# A nanobody interface with a DUF4440 domain-containing protein

The target is a DUF4440 domain-containing protein from Acidobacteriaceae. The site addressed here spans a helical stretch, several strands and their adjoining loops, and mixes nonpolar side chains with charged ones. The binder is a nanobody (VHH) of 117 residues. All structures and outcomes below are computed, and none rests on a binding measurement.

Target sequence: MTFRGFLLIGCISVLGIPACHAQACPSTNTLPELIKALDDAVSGPGNKDRTCLRGLMAPDAKLIPVSKSPEGKWESQPLTVEDWVTRVAKRGDKEFYERQVKYSSQTFGQIAQIWSTFEIRPTPDGKAMARGINAIQAIREGPGDGSGWKVTQIIWKDESPGDPVRAKDLP

Starting nanobody sequence: QVQLVESGGGLVQAGDSLRLSCAASGRTFSIRAMGWFRQAPGKERERVASIYSFNGSTDYADSVKGRFTISRDNAKRTLYLQMNTLKPEDTAVYYCAADRMFVYDYWGQGTQVTVSS

The two are predicted to dock like this:
Amino acid sequence: MTFRGFLLIGCISVLGIPACHAQACPSTNTLPELIKALDDAVSGPGNKDRTCLRGLMAPDAKLIPVSKSPEGKWESQPLTVEDWVTRVAKRGDKEFYERQVKYSSQTFGQIAQIWSTFEIRPTPDGKAMARGINAIQAIREGPGDGSGWKVTQIIWKDESPGDPVRAKDLP
Amino acid sequence: QVQLVESGGGLVQAGDSLRLSCAASGRTFSIRAMGWFRQAPGKERERVASIYSFNGSTDYADSVKGRFTISRDNAKRTLYLQMNTLKPEDTAVYYCAADRMFVYDYWGQGTQVTVSS
Repeated sequence: MTFRGFLLIGCISVLGIPACHAQACPSTNTLPELIKALDDAVSGPGNKDRTCLRGLMAPDAKLIPVSKSPEGKWESQPLTVEDWVTRVAKRGDKEFYERQVKYSSQTFGQIAQIWSTFEIRPTPDGKAMARGINAIQAIREGPGDGSGWKVTQIIWKDESPGDPVRAKDLP
Repeated sequence: QVQLVESGGGLVQAGDSLRLSCAASGRTFSIRAMGWFRQAPGKERERVASIYSFNGSTDYADSVKGRFTISRDNAKRTLYLQMNTLKPEDTAVYYCAADRMFVYDYWGQGTQVTVSS
């Protein structure tokens, strides 16, 4: 993995000094911008380019689903960002769409936590195929290029009939 | 590490009913949906019905709406497909599948349903 941080997308010429547009990925100066950027970066075809998703993640960010085993034990399986990307790519061109439908946050300087209800759909207007809670931890990286809110961890749990999302977390 | 085993297939006459079962066992994380798929000879595999874990809602292919019903028994970890008013066009191998984290990774070996006219 030797090619990291290739930022020059859409640059025109080596001879001239063009104004390069490094707008492949949205800014995340606010938590609402981070949430929208996450929804957009996750949604779409399974084999979608994930450059923007990677850019939203702090180094070594962890993605942690929590579910119950058949034996009734609560378990987690921490994933790296690359684990998640590789898994979802198995969908090929099949799409899914995630949206955070209600969230709240707490911030203190450069740290934040977000409690967010997500829905996942196979089409933008289709029936939901999953709903649950994302517990998001974020850090605001310093001034300069690449500044903004980045995710350090997302722990999530799907809703089930025996463990419904609470009314206060619904829109 | 989910294992899926279908049963209940067979030869029936048009207009008959048949109930397929799928026993699920093994270790699961983030199973978001289970479904029935079918594949007729020379055709691509198609989704027949889905049931979603979070609220139990269901979805059906147009060709089976009103005739087929997907259901599950969480205590027995069993998925069902009730197939009523069977037609020769329903002849296929039927597969049970589970969607783990956006991917139908787990499949049974299939059960043959043959509907004679």

Numbering is sequential along each chain and follows no antibody scheme. In the starting model, binder M101 and F102 of CDR3 lie against a largely nonpolar surface, while binder D105 forms a salt bridge with target R87. In CDR2, Y52 and F54 meet the target around M129. In CDR1, R27 and R32 pair with target E75 and D158, respectively. Each variant is built on and compared with the working design, the best design up to that point.

## CDR3 and the flanking loops

The predicted effect of M101L/F102G on binding is strongly detrimental. In the working design, binder M101 contacts target L79, R87 and W156. Binder F102 lies against target V88, R91, F96 and I120 and makes a backbone hydrogen bond to R91. The variant cannot be placed reliably on the target. Losing the aromatic ring is a plausible cause, but this pair does not separate the two replacements, and neither is kept.

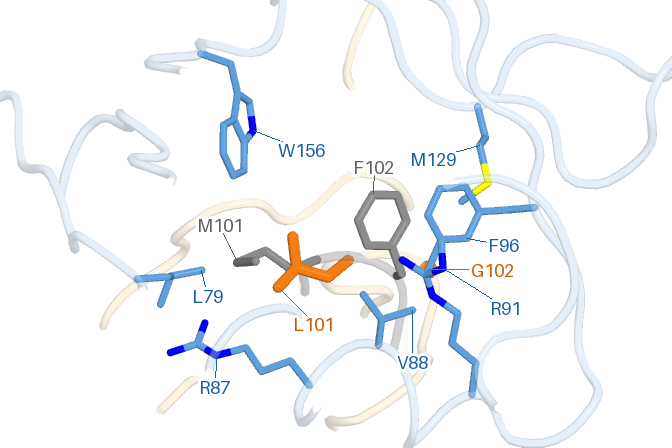
Binder M101L/F102G near target L79, R87, V88, R91, F96 and W156, with old side chains in gray, new ones in orange and target residues in blue. These views use one predicted model apiece and draw its polar contacts as dashes; the description keeps to bonds found in a majority of the models.

The computed outcome of F29V/F102G for engagement of the target is a large loss. Binder F29 originally rests on target S67, and the variant has no dependable pose from which to read new contacts. The replacement it shares with the preceding variant, F102G, falls under suspicion, leaving the effect of valine at 29 unresolved.

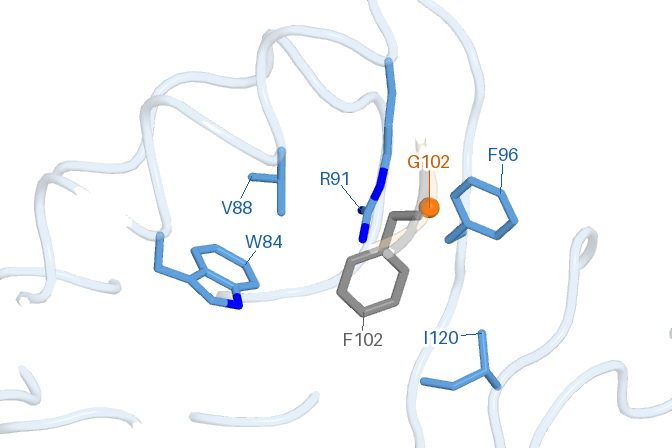
Binder F102G with target W84, V88, R91, F96 and I120.

Our calculations indicate that Y52S/T58E disfavors complex formation. Binder Y52 ordinarily covers target M129, and binder T58 makes a backbone hydrogen bond to target K127. Serine is probably too short to stand in for the tyrosine ring, although the variant's placement is uncertain and the glutamate may also contribute. The starting sequence remains the working design.

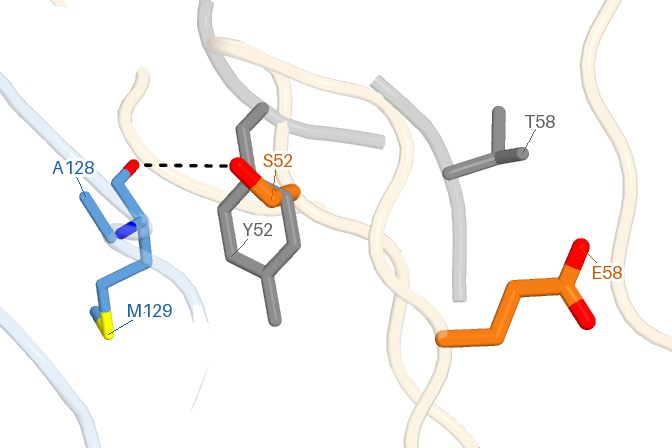
Binder Y52S/T58E with target A128 and M129.

When F29V/S53N is put into the binder, predicted affinity for the target rises. Where binder F29 meets target S67, V29 settles against target P65, E75 and S76. Binder residue 53 stays peripheral, grazing target P161 as serine and E159 to P161 as asparagine. Binder R27 also gains a hydrogen bond to the backbone of target S76, and binder V103 gains contact with target R91. The compact valine may let CDR1 fit the strands more closely, but the credit belongs to the pair. Both replacements enter the working design.

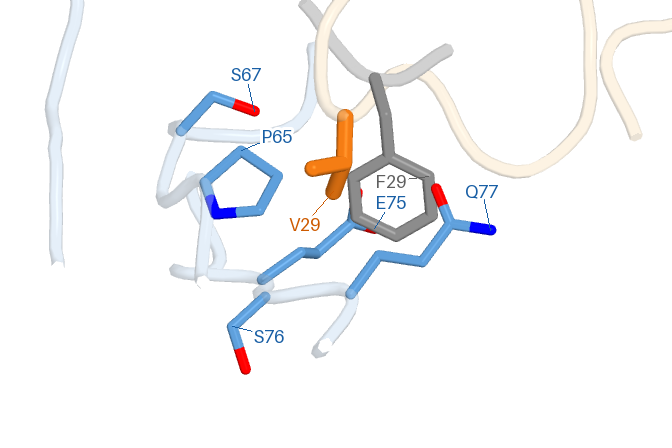
Binder F29V with target P65, S67, E75, S76 and Q77.

## The CDR2 aromatics and their neighbors

The binder is altered by T28A/F54Y, and its modelled grip on the target is thereby loosened. Binder T28 only skims the target around P70, whereas A28 rests on that proline. Binder Y54 keeps the phenylalanine's contacts with target A128 to R131 and E159, and adds a hydrogen bond to the A128 backbone. However, binder R27 loses its bond to target S76, and binder V29 leaves target P65. These CDR1 losses may outweigh the local gains, and the pair is set aside.

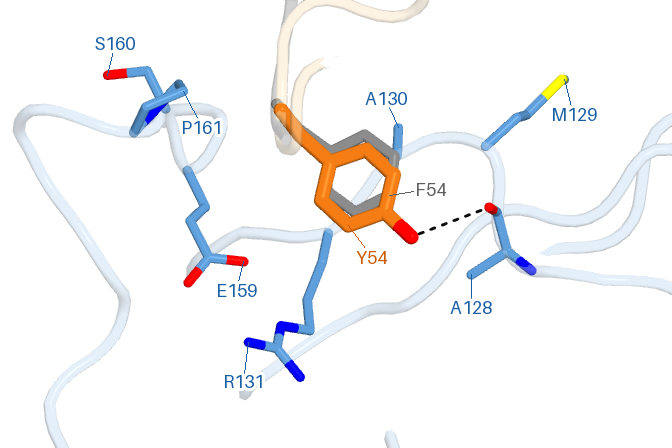
Binder F54Y with target A128 to R131 and E159 to P161.

The F54G/F102L variant is predicted to bind the target far worse. In the working design, binder F54 spans target A128 to R131 and E159, while binder F102 now contacts target R91, I120 and M129. No trustworthy arrangement emerges for the variant. Glycine removes one ring and leucine replaces the other with a smaller, nonplanar group, so two neighboring patches probably suffer together.

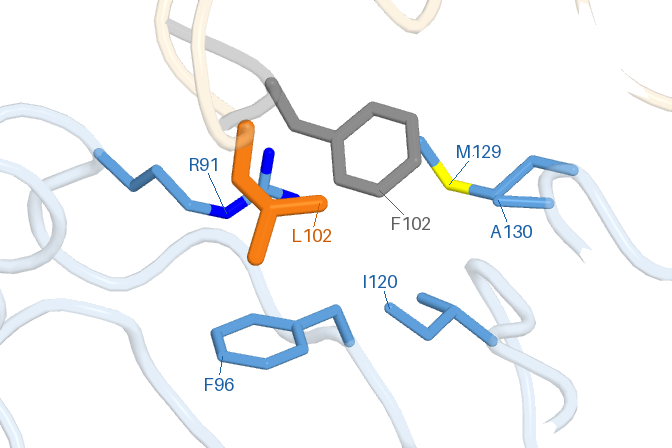
Binder F102L with target R91, F96, I120, M129 and A130.

The computed effect of R32K/Y52Q on binding is severely detrimental. Binder R32 lies along target A130 and forms a salt bridge with target D158, next to the contact between binder Y52 and target M129. The variant has no well-defined pose. Lysine preserves the charge but lacks arginine's flat guanidinium group, and glutamine offers methionine less nonpolar surface than tyrosine does. Either difference could matter.

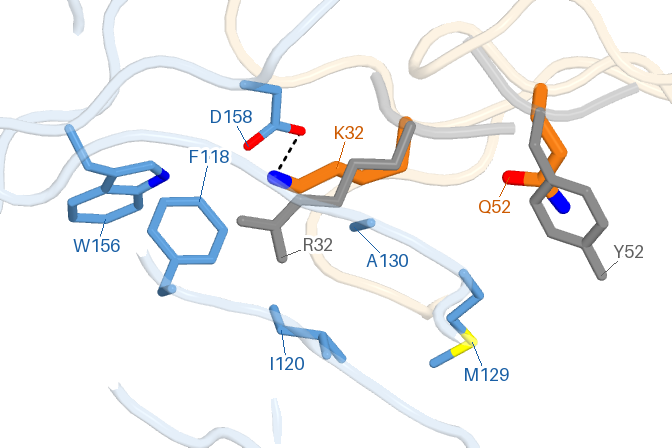
Binder R32K/Y52Q with target F118, I120, M129, A130, W156 and D158.

For engagement of the target, the predicted outcome of F54L/F102V is a loss. Binder L54 retains target A128, A130 and R131 but gives up M129 and E159. Binder V102 contacts target V88 in place of R91, I120 and M129, and the backbone hydrogen bond disappears. The nanobody shifts, bringing its Y52 onto target P122 and K127 and its R27 onto target P70, while CDR1 loses contacts with target P65, E75 and S76. Nonpolar character alone thus seems insufficient to preserve the fit of the two rings.

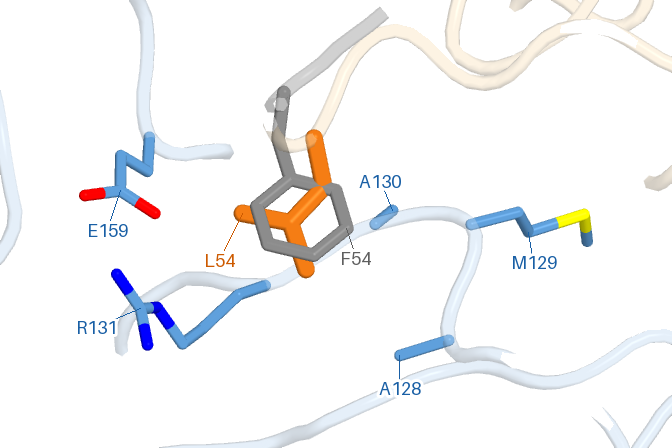
Binder F54L with target A128 to R131 and E159, the old binder being laid onto the new pose.

By our calculations, T28Q/Y52I disfavors formation of the complex. Binder Q28 reaches target P70, which the threonine only brushes, and binder I52 still contacts target M129. Elsewhere, binder R27, V29 and R100 lose their respective interactions with target S76, E75 and R87. As with T28A/F54Y, closer contact at target P70 accompanies a disturbed CDR1, although neither variant isolates position 28.

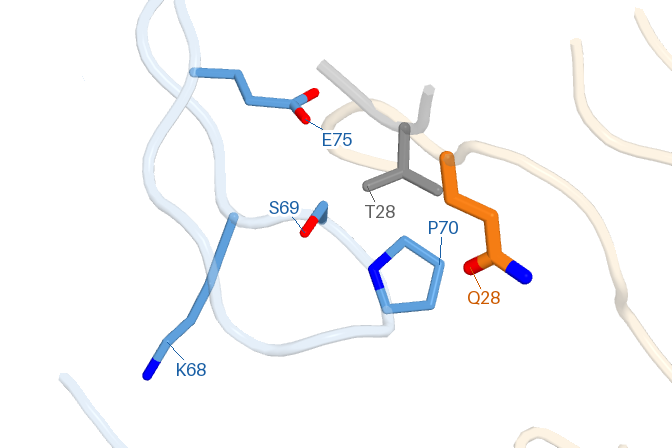
Binder T28Q with target K68, S69, P70 and E75.

With Y52H alone in the binder, expected affinity falls. Histidine contacts target M129, as tyrosine does. Binder F102 gains target F96, but binder V29 loses target E75 and binder V103 loses target R91. The local contacts do not explain the result, though a smaller, more polar ring may be a poorer partner for methionine. The working design still carries only F29V/S53N.

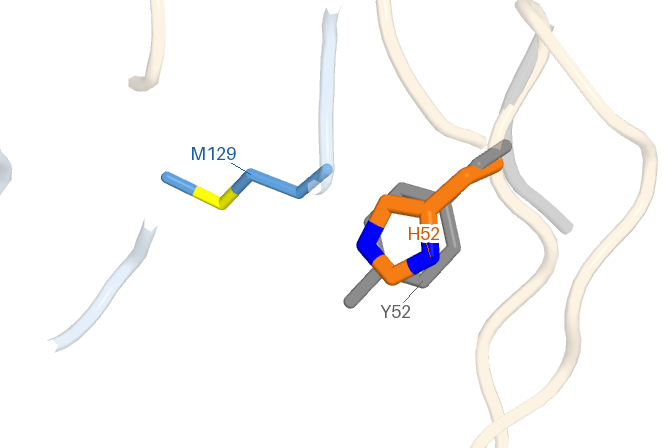
Binder Y52H with target M129.

## CDR3 against the target helix

The replacement R100F is made in the binder, and its predicted grip on the target tightens. Binder R100 lies against target R87, placing two positive charges close together. F100 keeps that contact and extends to target P65 and Q77, while binder M101 gains target W84. The likely explanation is relief of charge repulsion together with added packing, since a neutral ring can lie comfortably along an arginine side chain. R100F joins the working design.

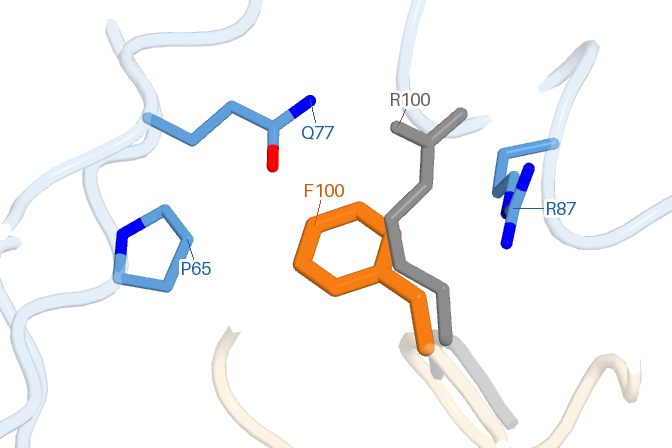
Binder R100F with target P65, Q77 and R87.

The F102G variant is computed to bind the target far worse. Binder F102 rests on target I120, M129 and A130 and makes its backbone hydrogen bond to target R91. G102 has only glancing contact with target R91 and F96. Binder F100 also loses target Q77, and binder V103 loses target R87. This single replacement isolates position 102 and suggests that its ring both fills a nonpolar site and steadies the rest of CDR3.

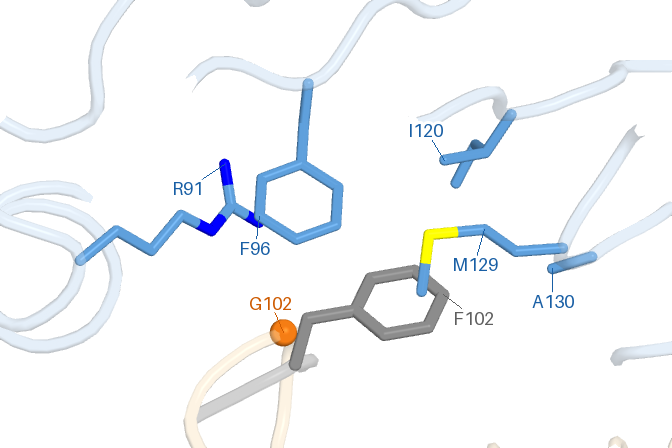
Binder F102G with target R91, F96, I120, M129 and A130.

## The tip of CDR2

The effect of F54L on modelled binding is detrimental. Binder L54 keeps target A128, M129, A130 and E159 but no longer reaches R131, and binder M101 loses target W84 and R87. Leucine apparently covers this stretch less fully than a broad, flat ring does, so phenylalanine is retained.

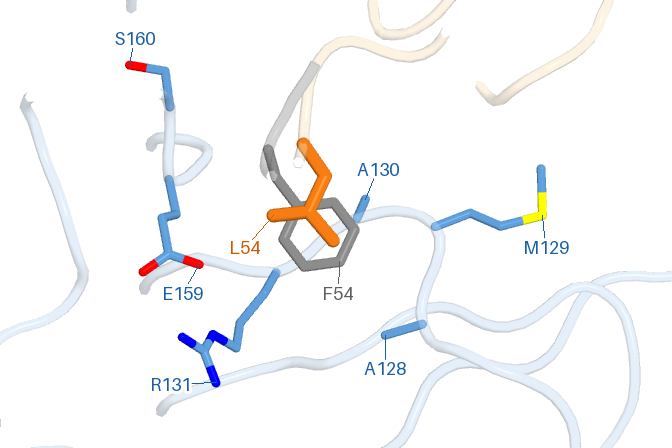
Binder F54L with target A128 to R131, E159 and S160.

The expected outcome of N55D for engagement of the target is a loss. Binder N55 has no persistent partner, whereas D55 forms a salt bridge with target K127. Binder S57 also gains a hydrogen bond to that lysine, and binder V29 gains target S76 and Q77, while binder M101 loses target R87. These mostly added contacts do not account for the result. Possibly the new ion pair fails to repay the cost of stripping water from its charges. N55D is not carried forward.

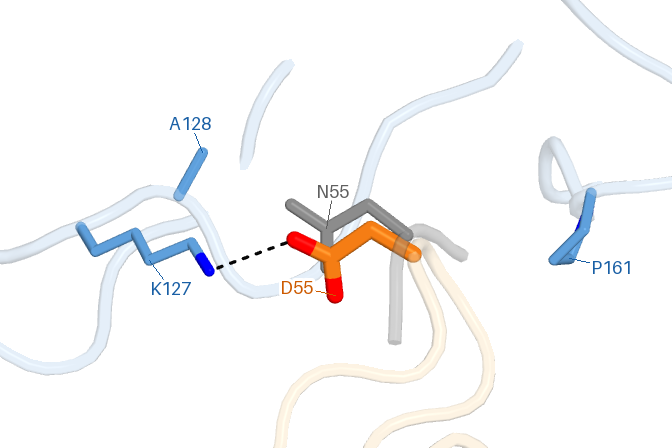
Binder N55D with target K127, A128 and P161.

Our calculations indicate that F54D/S57T strongly disfavors complex formation. Binder F54 covers target A128 to R131 and E159, while binder S57 only just reaches target A128. The variant cannot be positioned with confidence. A short, charged aspartate would be a poor match for the alanine and methionine surface, which agrees with the cost of F54L, although a contribution from S57T cannot be excluded.

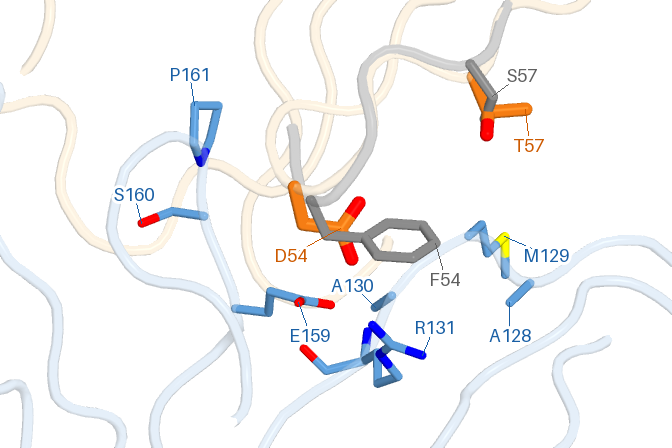
Binder F54D/S57T laid onto the earlier design's pose, with target A128 to R131 and E159 to P161.

## The nonpolar center and its rim

When S30G/M101L is introduced, predicted affinity for the target rises. Binder M101 contacts target L79, W84 and R87, whereas L101 lies against target W156. Binder residue 30 remains at the margin, near target P65 and S67. Its neighbor V29 gains target V66, S76 and Q77, while binder F54 loses target E159. Glycine may give CDR1 the freedom to settle onto the strands, and branched leucine may suit the tryptophan ring, but their contributions are not separated. Both replacements enter the working design.

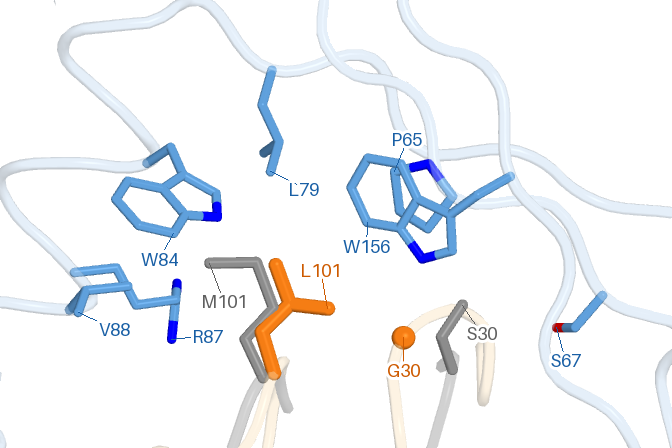
Binder S30G/M101L with target P65, S67, L79, W84, R87 and W156.

The binder is altered by N53S/F102G, which loosens its computed grip on the target. Binder residue 53 stays in faint contact with target S160 and P161. Binder G102 keeps the backbone hydrogen bond to target R91 but lacks the ring's contacts with target I120, M129 and A130. The surviving bond may help explain why this loss is smaller than with F102G alone, though the surrounding sequence also differs. The pair is not adopted.

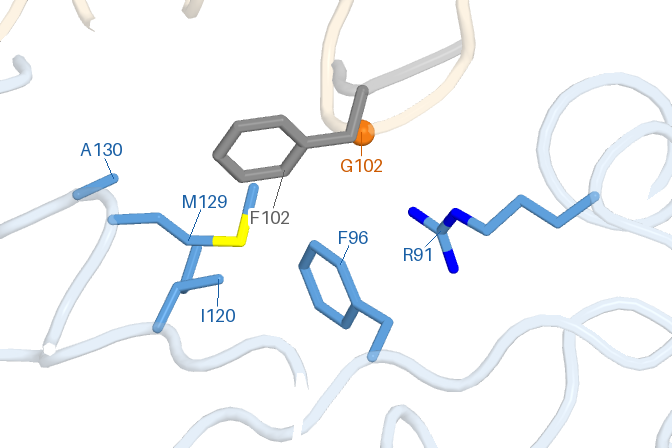
Binder F102G with target R91, F96, I120, M129 and A130.

## The assembled interface

The best design overall carries F29V/S30G/S53N/R100F/M101L. It is predicted to bind far better than the starting nanobody, and its interface is modelled with confidence.

Final nanobody sequence: QVQLVESGGGLVQAGDSLRLSCAASGRTVGIRAMGWFRQAPGKERERVASIYNFNGSTDYADSVKGRFTISRDNAKRTLYLQMNTLKPEDTAVYYCAADFLFVYDYWGQGTQVTVSS

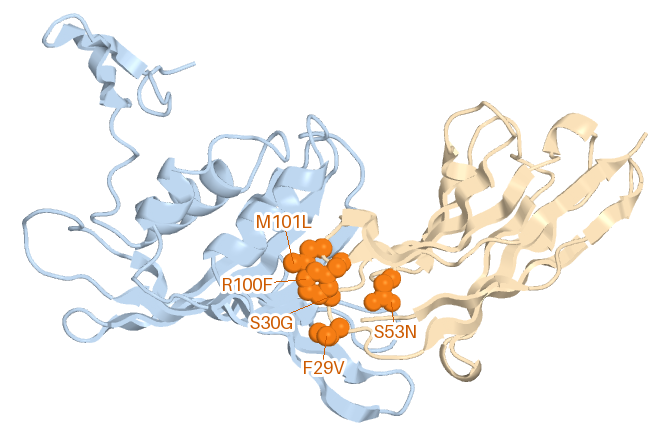
The final complex, with the target in pale blue, the binder in pale orange and side chains that differ from the start as orange spheres.

The predictions favor a nonpolar CDR3 built around binder F102, whose ring rests on target I120, M129 and A130. At binder position 100, a neutral aromatic side chain is preferred to arginine beside target R87, and this is the only gain traced to a single replacement. Binder L101 meets target W156, and binder V103 lies along target R87, K90 and R91. In CDR2, the predictions favor tyrosine at 52 against target M129 and phenylalanine at 54 across target A128 to R131. In CDR1, compact V29 fits the target strands around P65 and S76, although binder V29, G30, N53 and L101 are each supported only as part of a pair.

Complementary charges surround this center in the model. Binder R32 pairs with target D158, binder D105 with target R87 and K90, and binder framework residue R77 with target E71, though none is tested alone. The predictions argue against shrinking or removing the rings at binder positions 52, 54 and 102, restoring the positive charge at 100, or placing aspartate at 55. They also give little reason to pursue a new hydrogen bond or salt bridge for its own sake, since variants that gain one at the tip of CDR2 still fare worse overall.